# Reshaping a nanobody against a bacterial XXXCH domain

The surface this nanobody covers is mostly helical, with the target's N-terminus and a short loop completing it. It belongs to a bacterial XXXCH domain-containing protein and mixes charged and polar side chains with exposed leucine and methionine. All structures and binding outcomes here are predicted by computer, and none is measured.

Target sequence: MDFQTLKGNMDEVFERILDKTNHGEQPELKDAQEFVRLCRLLHMQASEEWAAEAEDFAHLAEKFLQVLKEDDLQESIVIVESLDAAKDYCHRMFSL

Starting nanobody: EVQLVESGGGLVQPGGSLRLSCAASGRTFSILAMGWFRQAPGKGRELVASIELENGKTYYPDSVEGRFTISRDNAKRMVYLQMNSLRAEDTAVYYCAALAVNEDGTSDMYWGQGTQVTVSS

Predicted structure:
Amino acid sequence: MDFQTLKGNMDEVFERILDKTNHGEQPELKDAQEFVRLCRLLHMQASEEWAAEAEDFAHLAEKFLQVLKEDDLQESIVIVESLDAAKDYCHRMFSL
Amino acid sequence: EVQLVESGGGLVQPGGSLRLSCAASGRTFSILAMGWFRQAPGKGRELVASIELENGKTYYPDSVEGRFTISRDNAKRMVYLQMNSLRAEDTAVYYCAALAVNEDGTSDMYWGQGTQVTVSS
């Protein structure tokens, strides 16, 4: 999967997750699992200049999945907001 | 946790071919993806091929597209890199890498020791 396709798929999945949390709803488990899979692949593909950021992002996504499995909606919402902010930061800093 | 051993590097003339192998051992059931990176002197390490082990989907950067092919043997937990039409700029140490999930649900990258590939007249 090329990098731009990977990014596009991540954006689509994340938008579904964010829509759920913006409405105070539990995200779908399958969407969280797919998002984590894509974040892990992004980490593997990341160039050396932003590999550390990609690793941190993947670990935050993994924490989101853990919290979601524990049915902690409030913490899930907090982590999704952190993921959204981190995504915007990476876009600006690394033209991703 | 995960140990990776590369083999198959060596000296080859431009236009030639090499096949690299990587054997995984340890917690191999936790490996989600494997790949090959290379590092030339004075340069950063770069991904040249990856494969997801469950679905077989591959990725290549433009610099090697059409020349390099990654493949897997899931039963043996092996990946291979077929390198064709080699060029001087392909000279590097090639590293096998694996992305694996730890017991706490986090993922980490694991690296082999590297194998030298030299493309020279």
């Amino acid at each position: 999967m090329d990098f731009q396709t990977l990014k596009g798929n991540m954006d689509e999945v994340f938008e579904r997750i964010l829509d759920k949390t913006n409405h105070g709803e539990q995200p779908e488990l399958k969407d969280a699992q797919e998002f984590v899979r894509l974040c892990r692949l992004l980490h593997m593909q990341a160039s050396e200049e932003w590999a550390a950021e990609a690793e941190d992002f993947a670990h935050l996504a993994e924490k989101f999945l853990q919290v979601l499995k524990e049915d902690d909606l409030q913490e899930s919402i907090v982590i999704v907001e952190s993921l959204d902010a981190a995504k915007d930061y990476c876009h600006r800093m690394f033209s991703l | 946790e995960v140990q990776l051993v590369e083999s198959g590097g060596g000296l080859v003339q431009p236009g030639g071919s090499l096949r690299l192998s990587c054997a995984a051992s340890g917690r191999t059931f936790s490996i989600l993806a494997m790949g090959w990176f290379r590092q030339a002197p004075g340069k950063g390490r770069e991904l040249v091929a990856s494969i997801e082990l469950e679905n077989g989907k591959t990725y290549y950067p433009d610099s090697v597209e059409g020349r390099f092919t990654i493949s897997r043997d899931n039963a043996k937990r092996m990946v291979y890199l077929q390198m064709n039409s080699l060029r001087a700029e392909d000279t590097a140490v090639y590293y096998c890498a694996a992305l694996a999930v730890n017991e706490d649900g986090t993922s980490d990258m694991y690296w082999g020791q590297g194998t030298q590939v030299t493309v020279s007249s």

Numbering is sequential along each chain, with no antibody scheme. Replacements are always in the nanobody, and each round is compared with the parent, the best design so far.

## Round 1: p.Tyr59Leu

Making p.Tyr59Leu in CDR2 gives a design that ranks worse. Leucine reaches the same target residues as tyrosine, Met1, Asp2 and Gln45, but binder Ser50 loses touch with target Met44. A flat ring may fill this space better than a branched side chain.

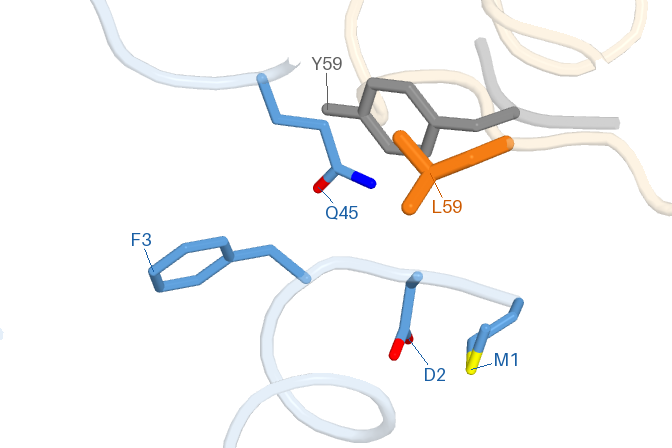
p.Tyr59Leu near target Met1, Asp2 and Gln45, with the old side chain gray, the new one orange and target residues blue. Here and below, any dashes link polar atoms that lie close in one sampled model; the description keeps to bonds found in a majority of the models.

## Round 2: p.Leu32Val, p.Asp108Thr

Together, p.Leu32Val and p.Asp108Thr rank better and form the new parent. In CDR1, the shorter valine gives up leucine's contact with target Arg40. In CDR3, threonine removes a negative charge near target Glu55. Neither new residue contacts the target consistently, so relief of repulsion is a plausible explanation.

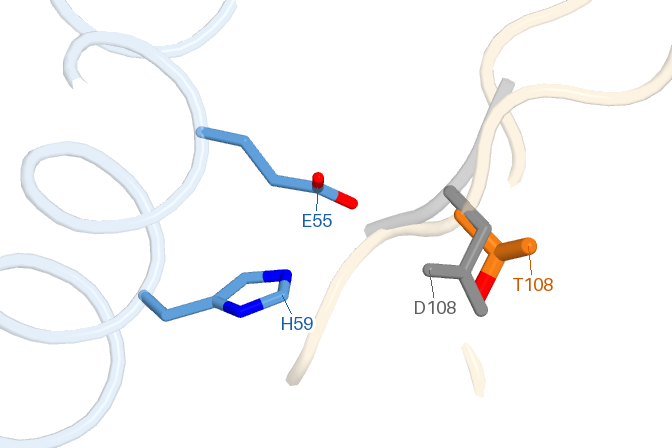
p.Asp108Thr beside target Glu55 and His59.

## Round 3: p.Glu52Met, p.Ser107His

The pair p.Glu52Met and p.Ser107His ranks far worse, with no reliable placement on the target. In the parent, binder Glu52 forms a salt bridge with target Arg37, and binder Ser107 hydrogen-bonds to target His59 and Glu62. Losing the charge or enlarging the serine could each be responsible.

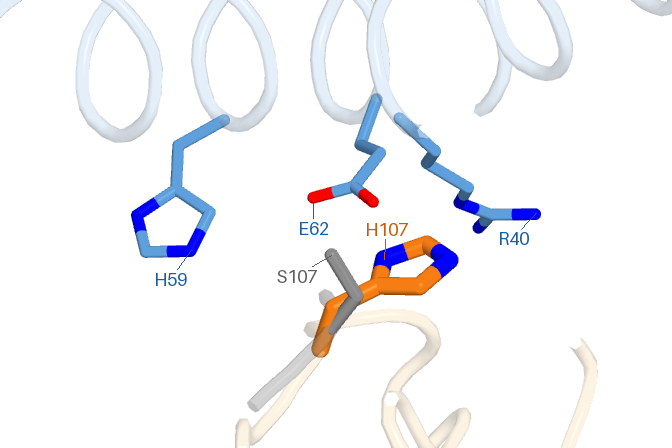
p.Ser107His overlaid on the parent's pose, near target Arg40, His59 and Glu62.

## Round 4: p.Gly35Leu, p.Asn55Phe, p.Tyr59Asp

With p.Gly35Leu, p.Asn55Phe and p.Tyr59Asp, the design ranks far worse, and its position becomes uncertain. The first two add bulk where the parent only grazes target Met44 and Arg37, respectively. The third swaps a ring for an acid beside target Asp2, inviting repulsion.

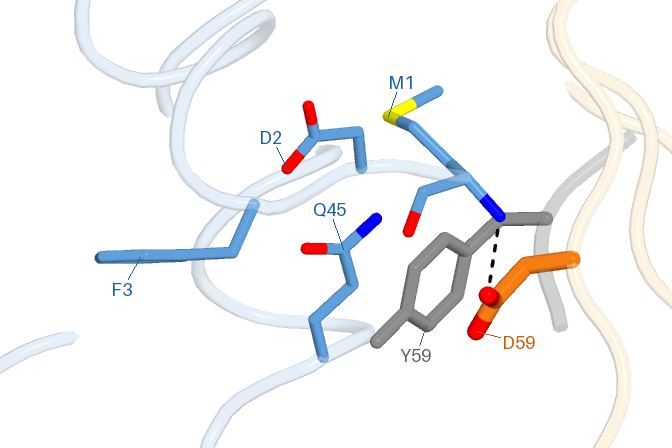
p.Tyr59Asp with target Met1, Asp2, Phe3 and Gln45.

## Round 5: p.Thr106Ile

On its own, p.Thr106Ile ranks far worse. Isoleucine rests against target His59, which threonine only brushes, but the nanobody moves. Despite new contacts elsewhere, binder Glu52 loses its salt bridge to target Arg37, and the backbone of binder Arg45 loses its hydrogen bond to target Glu48. In this parent, the rearrangement seems to cost more than it brings.

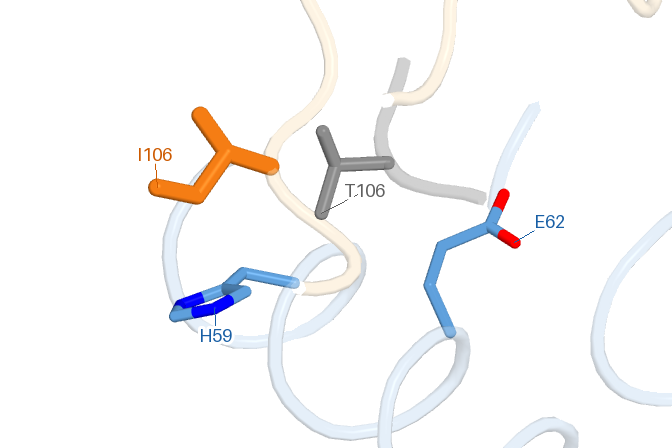
p.Thr106Ile next to target His59 and Glu62.

## Round 6: p.Ala33Val, p.Gly35Arg, p.Ser107Glu

Combining p.Ala33Val, p.Gly35Arg and p.Ser107Glu ranks far worse and leaves no dependable docking arrangement. Binder Ala33 and Gly35 border target Met44, where larger residues may not fit. Glutamate also brings negative charge to a position that hydrogen-bonds to target Glu62.

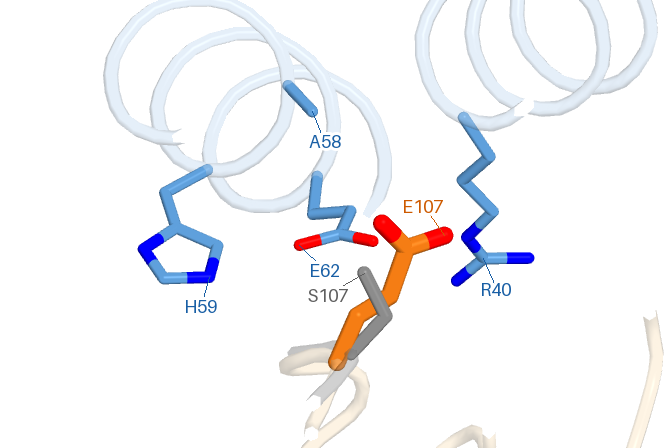
p.Ser107Glu superimposed on the parent's pose, near target Arg40, His59 and Glu62.

## Round 7: p.Phe29Asp, p.Val32Leu, p.Lys57Asn

The design carrying p.Phe29Asp, p.Val32Leu and p.Lys57Asn ranks about the same, so the parent stays. Leucine regains target Arg40, asparagine removes a positive charge near target Arg37, and binder position 29 remains off the interface. Two seemingly sensible changes bring no net gain, which the contacts do not explain.

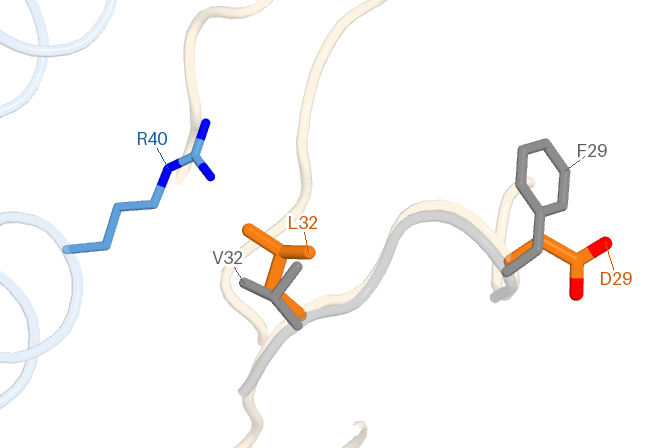
p.Val32Leu and p.Phe29Asp, shown with target Arg40.

## Round 8: p.Glu52Leu, p.Thr58Asp, p.Tyr59Phe

Three CDR2 replacements, p.Glu52Leu, p.Thr58Asp and p.Tyr59Phe, rank far worse, and the complex cannot be modelled with confidence. Leucine cannot keep the salt bridge to target Arg37, a likely cost. However, binder Thr58, which pairs backbones with target Met1, and the neighboring ring change too, so the cause is unresolved.

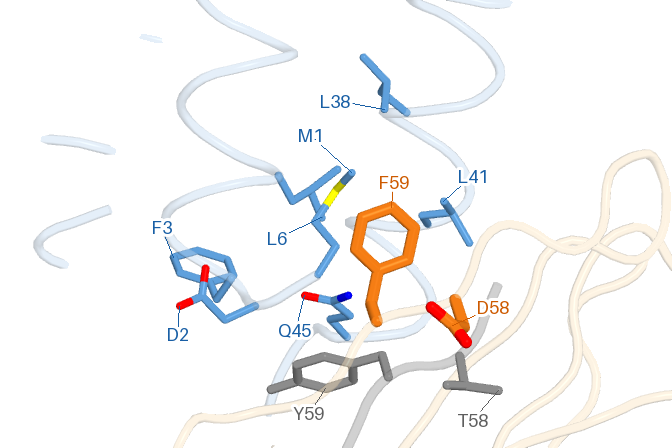
p.Tyr59Phe and p.Thr58Asp near target Met1, Asp2, Phe3 and Gln45.

## Round 9: p.Met34Leu, p.Lys57Arg, p.Ser107Gln

Introducing p.Met34Leu, p.Lys57Arg and p.Ser107Gln yields a far worse rank. Arginine forms a salt bridge with target Glu34 but still lies near the positive Arg37. Glutamine reaches target His43 and Ala58, abandoning serine's bonds to His59 and Glu62. The nanobody settles differently, and its residues 33, 34 and 50 lose target Met44, apparently a poor trade.

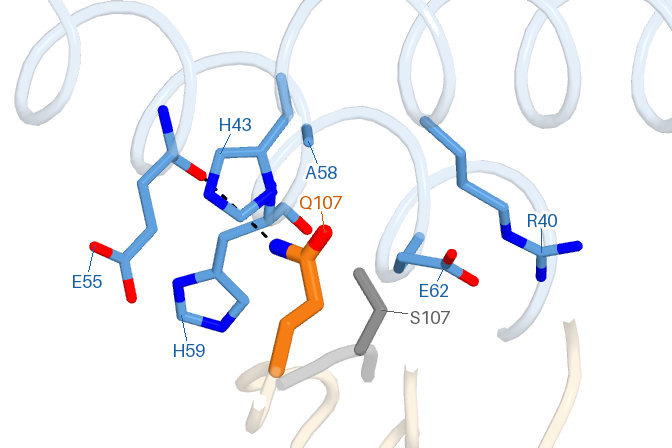
p.Ser107Gln among target His43, Ala58, His59 and Glu62.

## Round 10: p.Tyr59Val, p.Leu99Ile, p.Val101Ile

The set p.Tyr59Val, p.Leu99Ile and p.Val101Ile ranks far worse, without a trustworthy orientation. Binder Leu99 and Val101 both lean on target Arg40 in the parent. Reshaping them may spoil that fit, while valine removes the ring beside the target's N-terminus.

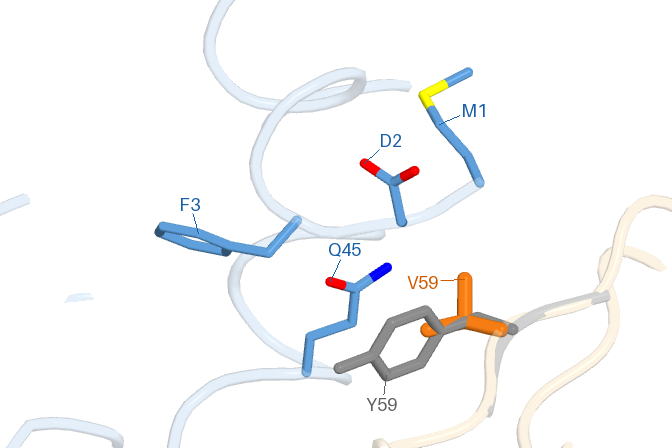
p.Tyr59Val laid onto the parent's pose, with target Met1, Asp2 and Gln45.

## Round 11: p.Met109Lys

The CDR3 replacement p.Met109Lys ranks better and is carried forward. Methionine lies against target His43 and Met44. Lysine keeps the Met44 contact and adds hydrogen bonds to the backbone of both, while binder Phe37 and Leu99 also gain Met44 and Ser50 loses it. Lysine's amino group probably suits the carbonyl oxygens exposed near the end of this helix.

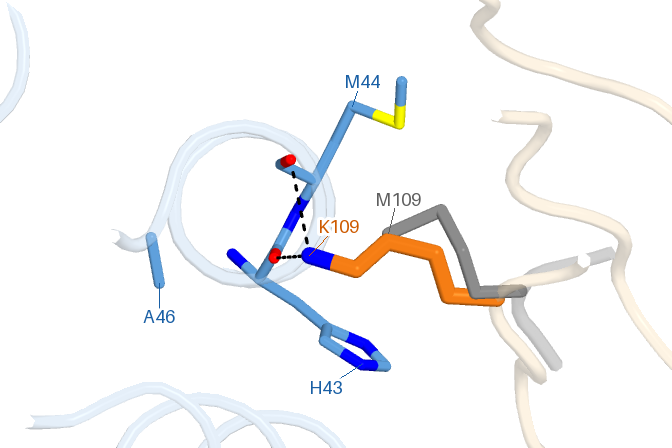
p.Met109Lys with target His43, Met44 and Ala46.

## Round 12: p.Ser50Ala, p.Glu52Asn, p.Gly105Tyr

Applied together, p.Ser50Ala, p.Glu52Asn and p.Gly105Tyr rank far worse. Alanine loses serine's hydrogen bond to target Gln45. Asparagine loses the salt bridge to target Arg37 and scarcely reaches Leu41. Tyrosine preserves glycine's backbone bond to target Arg40, so the CDR2 losses look the likelier cause.

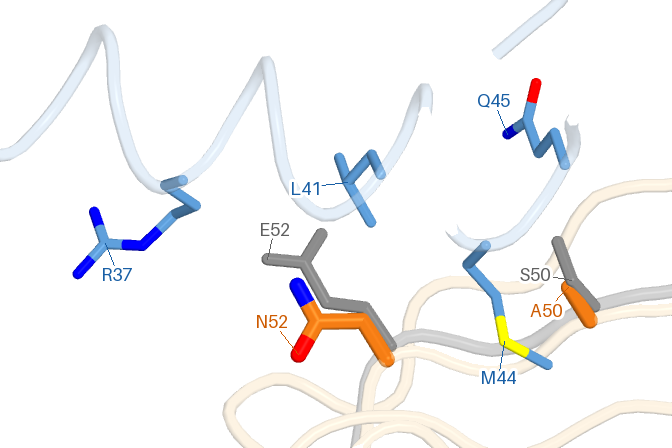
p.Glu52Asn and p.Ser50Ala facing target Arg37, Leu41, Met44 and Gln45.

## Round 13: p.Phe29Asp

Tested alone, p.Phe29Asp ranks about the same and is not kept. Neither side chain at this CDR1 position engages the target, which probably explains why such a large chemical change matters so little.

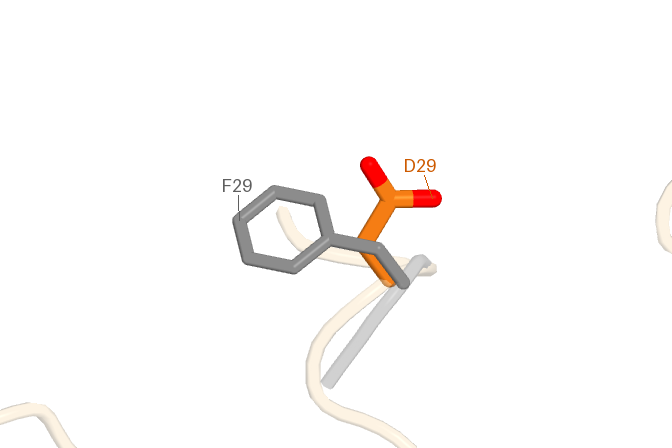
p.Phe29Asp, with no target residue close enough to draw.

## Round 14: p.Ser50Thr, p.Lys57Arg, p.Ala97Phe

The combination of p.Ser50Thr, p.Lys57Arg and p.Ala97Phe ranks far worse. Threonine retains the bond to target Gln45, but arginine brings positive charge near target Arg37. Phenylalanine presses against target Met44, while binder Phe37 loses that contact and binder Thr58 loses its backbone bond to target Met1. Crowding and repulsion may both contribute.

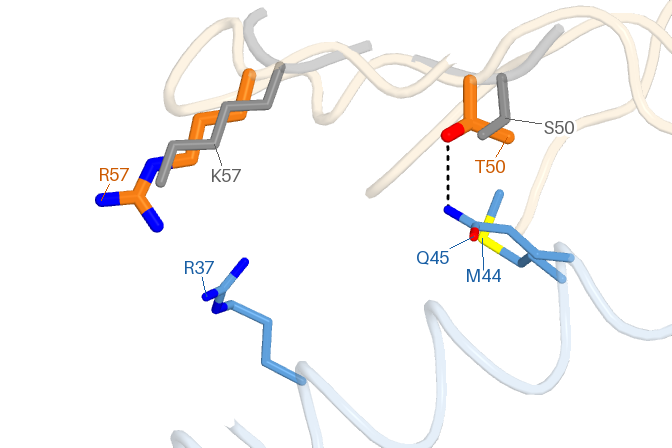
p.Ser50Thr and p.Lys57Arg with target Arg37, Met44 and Gln45.

## Round 15: p.Ser50Glu, p.Ser107Glu

Two glutamates, p.Ser50Glu and p.Ser107Glu, leave the design ranking worse. Binder Glu50 still bonds to target Gln45 and adds contact with Met44. Binder Glu107 gains a bond to target His43, but puts an acid beside Glu62, where serine makes hydrogen bonds. That mismatch, plus a lost backbone bond to target Met1, may outweigh the gains.

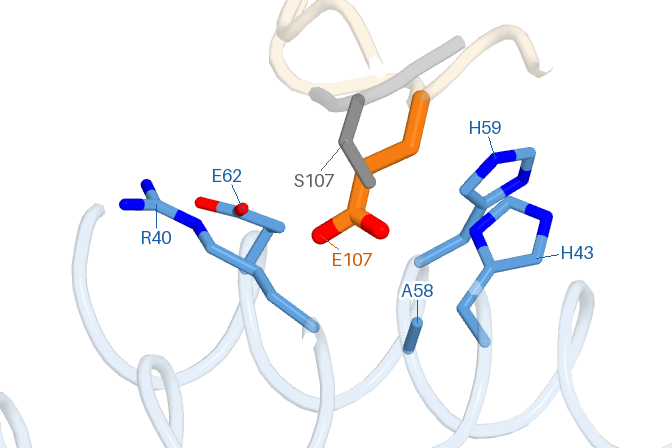
p.Ser107Glu near target His43, His59 and Glu62.

## Round 16: p.Glu52Phe, p.Tyr59Leu

Pairing p.Glu52Phe with p.Tyr59Leu ranks far worse. Phenylalanine covers target Leu41 and Met44 but forfeits the salt bridge to Arg37. Leucine keeps target Met1 and lets go of Asp2 and Gln45. The added hydrophobic contact does not appear to make up for these losses.

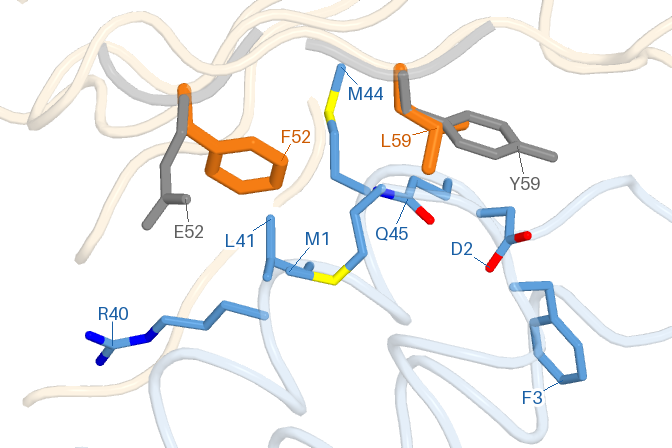
p.Tyr59Leu and p.Glu52Phe with target Met1, Leu41, Met44 and Gln45.

## Round 17: p.Tyr59Phe

With p.Tyr59Phe alone, the design ranks about the same, and the parent is retained. The ring still meets target Asp2 and Gln45, exchanging Met1 for Phe3. Compared with leucine in round 1, this suggests that the ring matters and the hydroxyl is dispensable.

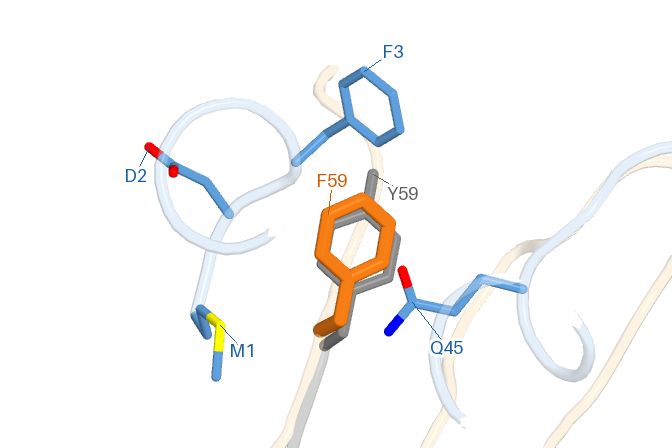
p.Tyr59Phe beside target Met1, Asp2, Phe3 and Gln45.

## Round 18: p.Val32Phe, p.Lys57Asp, p.Thr106Ile

The trio p.Val32Phe, p.Lys57Asp and p.Thr106Ile ranks better and becomes the parent. Phenylalanine spans target Arg37, Arg40 and Leu41, where valine has no lasting contact, and an aromatic face generally suits arginine. Aspartate hydrogen-bonds to the backbone of target Met1, which lysine does not engage. Isoleucine meets target His59 as in round 5, but here the Arg37 salt bridge survives. Its effect may depend on context, and no replacement can be credited individually.

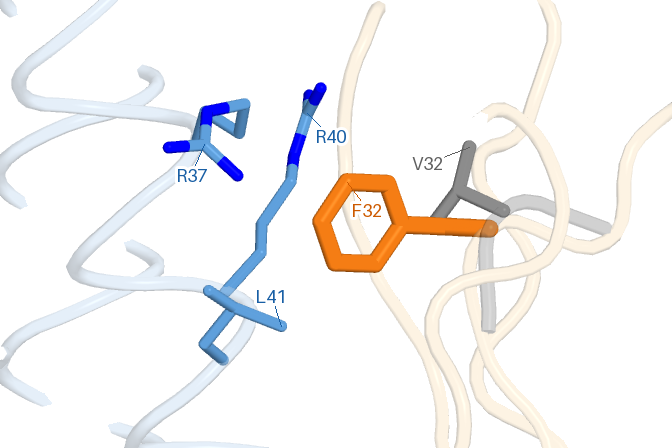
p.Val32Phe against target Arg37, Arg40 and Leu41.

## What this target wants from a binder

The best design carries p.Leu32Phe, p.Lys57Asp, p.Thr106Ile, p.Asp108Thr and p.Met109Lys. It ranks far better than the start, with a confidently predicted interface.

Final nanobody: EVQLVESGGGLVQPGGSLRLSCAASGRTFSIFAMGWFRQAPGKGRELVASIELENGDTYYPDSVEGRFTISRDNAKRMVYLQMNSLRAEDTAVYYCAALAVNEDGISTKYWGQGTQVTVSS

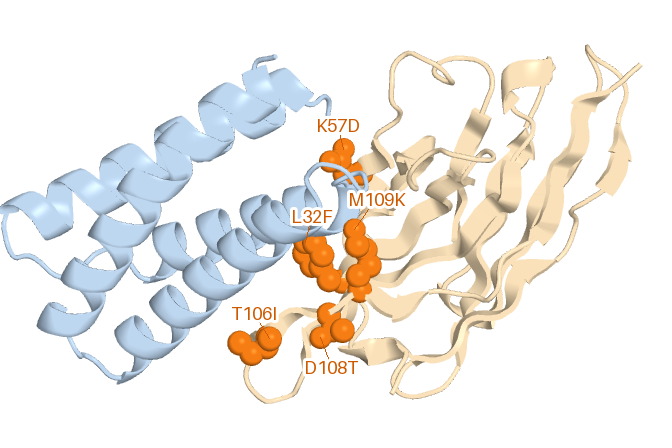
The final complex, with the target pale blue, the binder pale orange and side chains that differ from the start as orange spheres.

The predictions favor hydrophobic cover over target Arg40, Leu41 and Met44, supplied by binder Phe32, Ala33, Phe37, Leu99 and Val101. Lysine at binder position 109 adds bonds to the target backbone at His43, Met44 and Ala46, and is the only replacement that improves the rank by itself.

Around that center, they favor binder Glu52 opposite target Arg37, a small hydroxyl residue at binder 50 for target Gln45, and binder Ser107 for target His43, His59 and Glu62. Every design replacing Glu52 or Ser107 ranks worse or far worse, though always with other changes present. By the target's N-terminus, the preferred binder has an aromatic ring at 59, an intact backbone bond from Thr58 and, more tentatively, aspartate at 57.

The predictions argue against acids facing target Glu55 or Glu62, arginine near target Arg37, and extra bulk at binder positions 33, 35 and 97 around target Met44, although these lessons come from combined replacements. A new hydrophobic contact appears worthwhile only when the surrounding polar bonds survive it.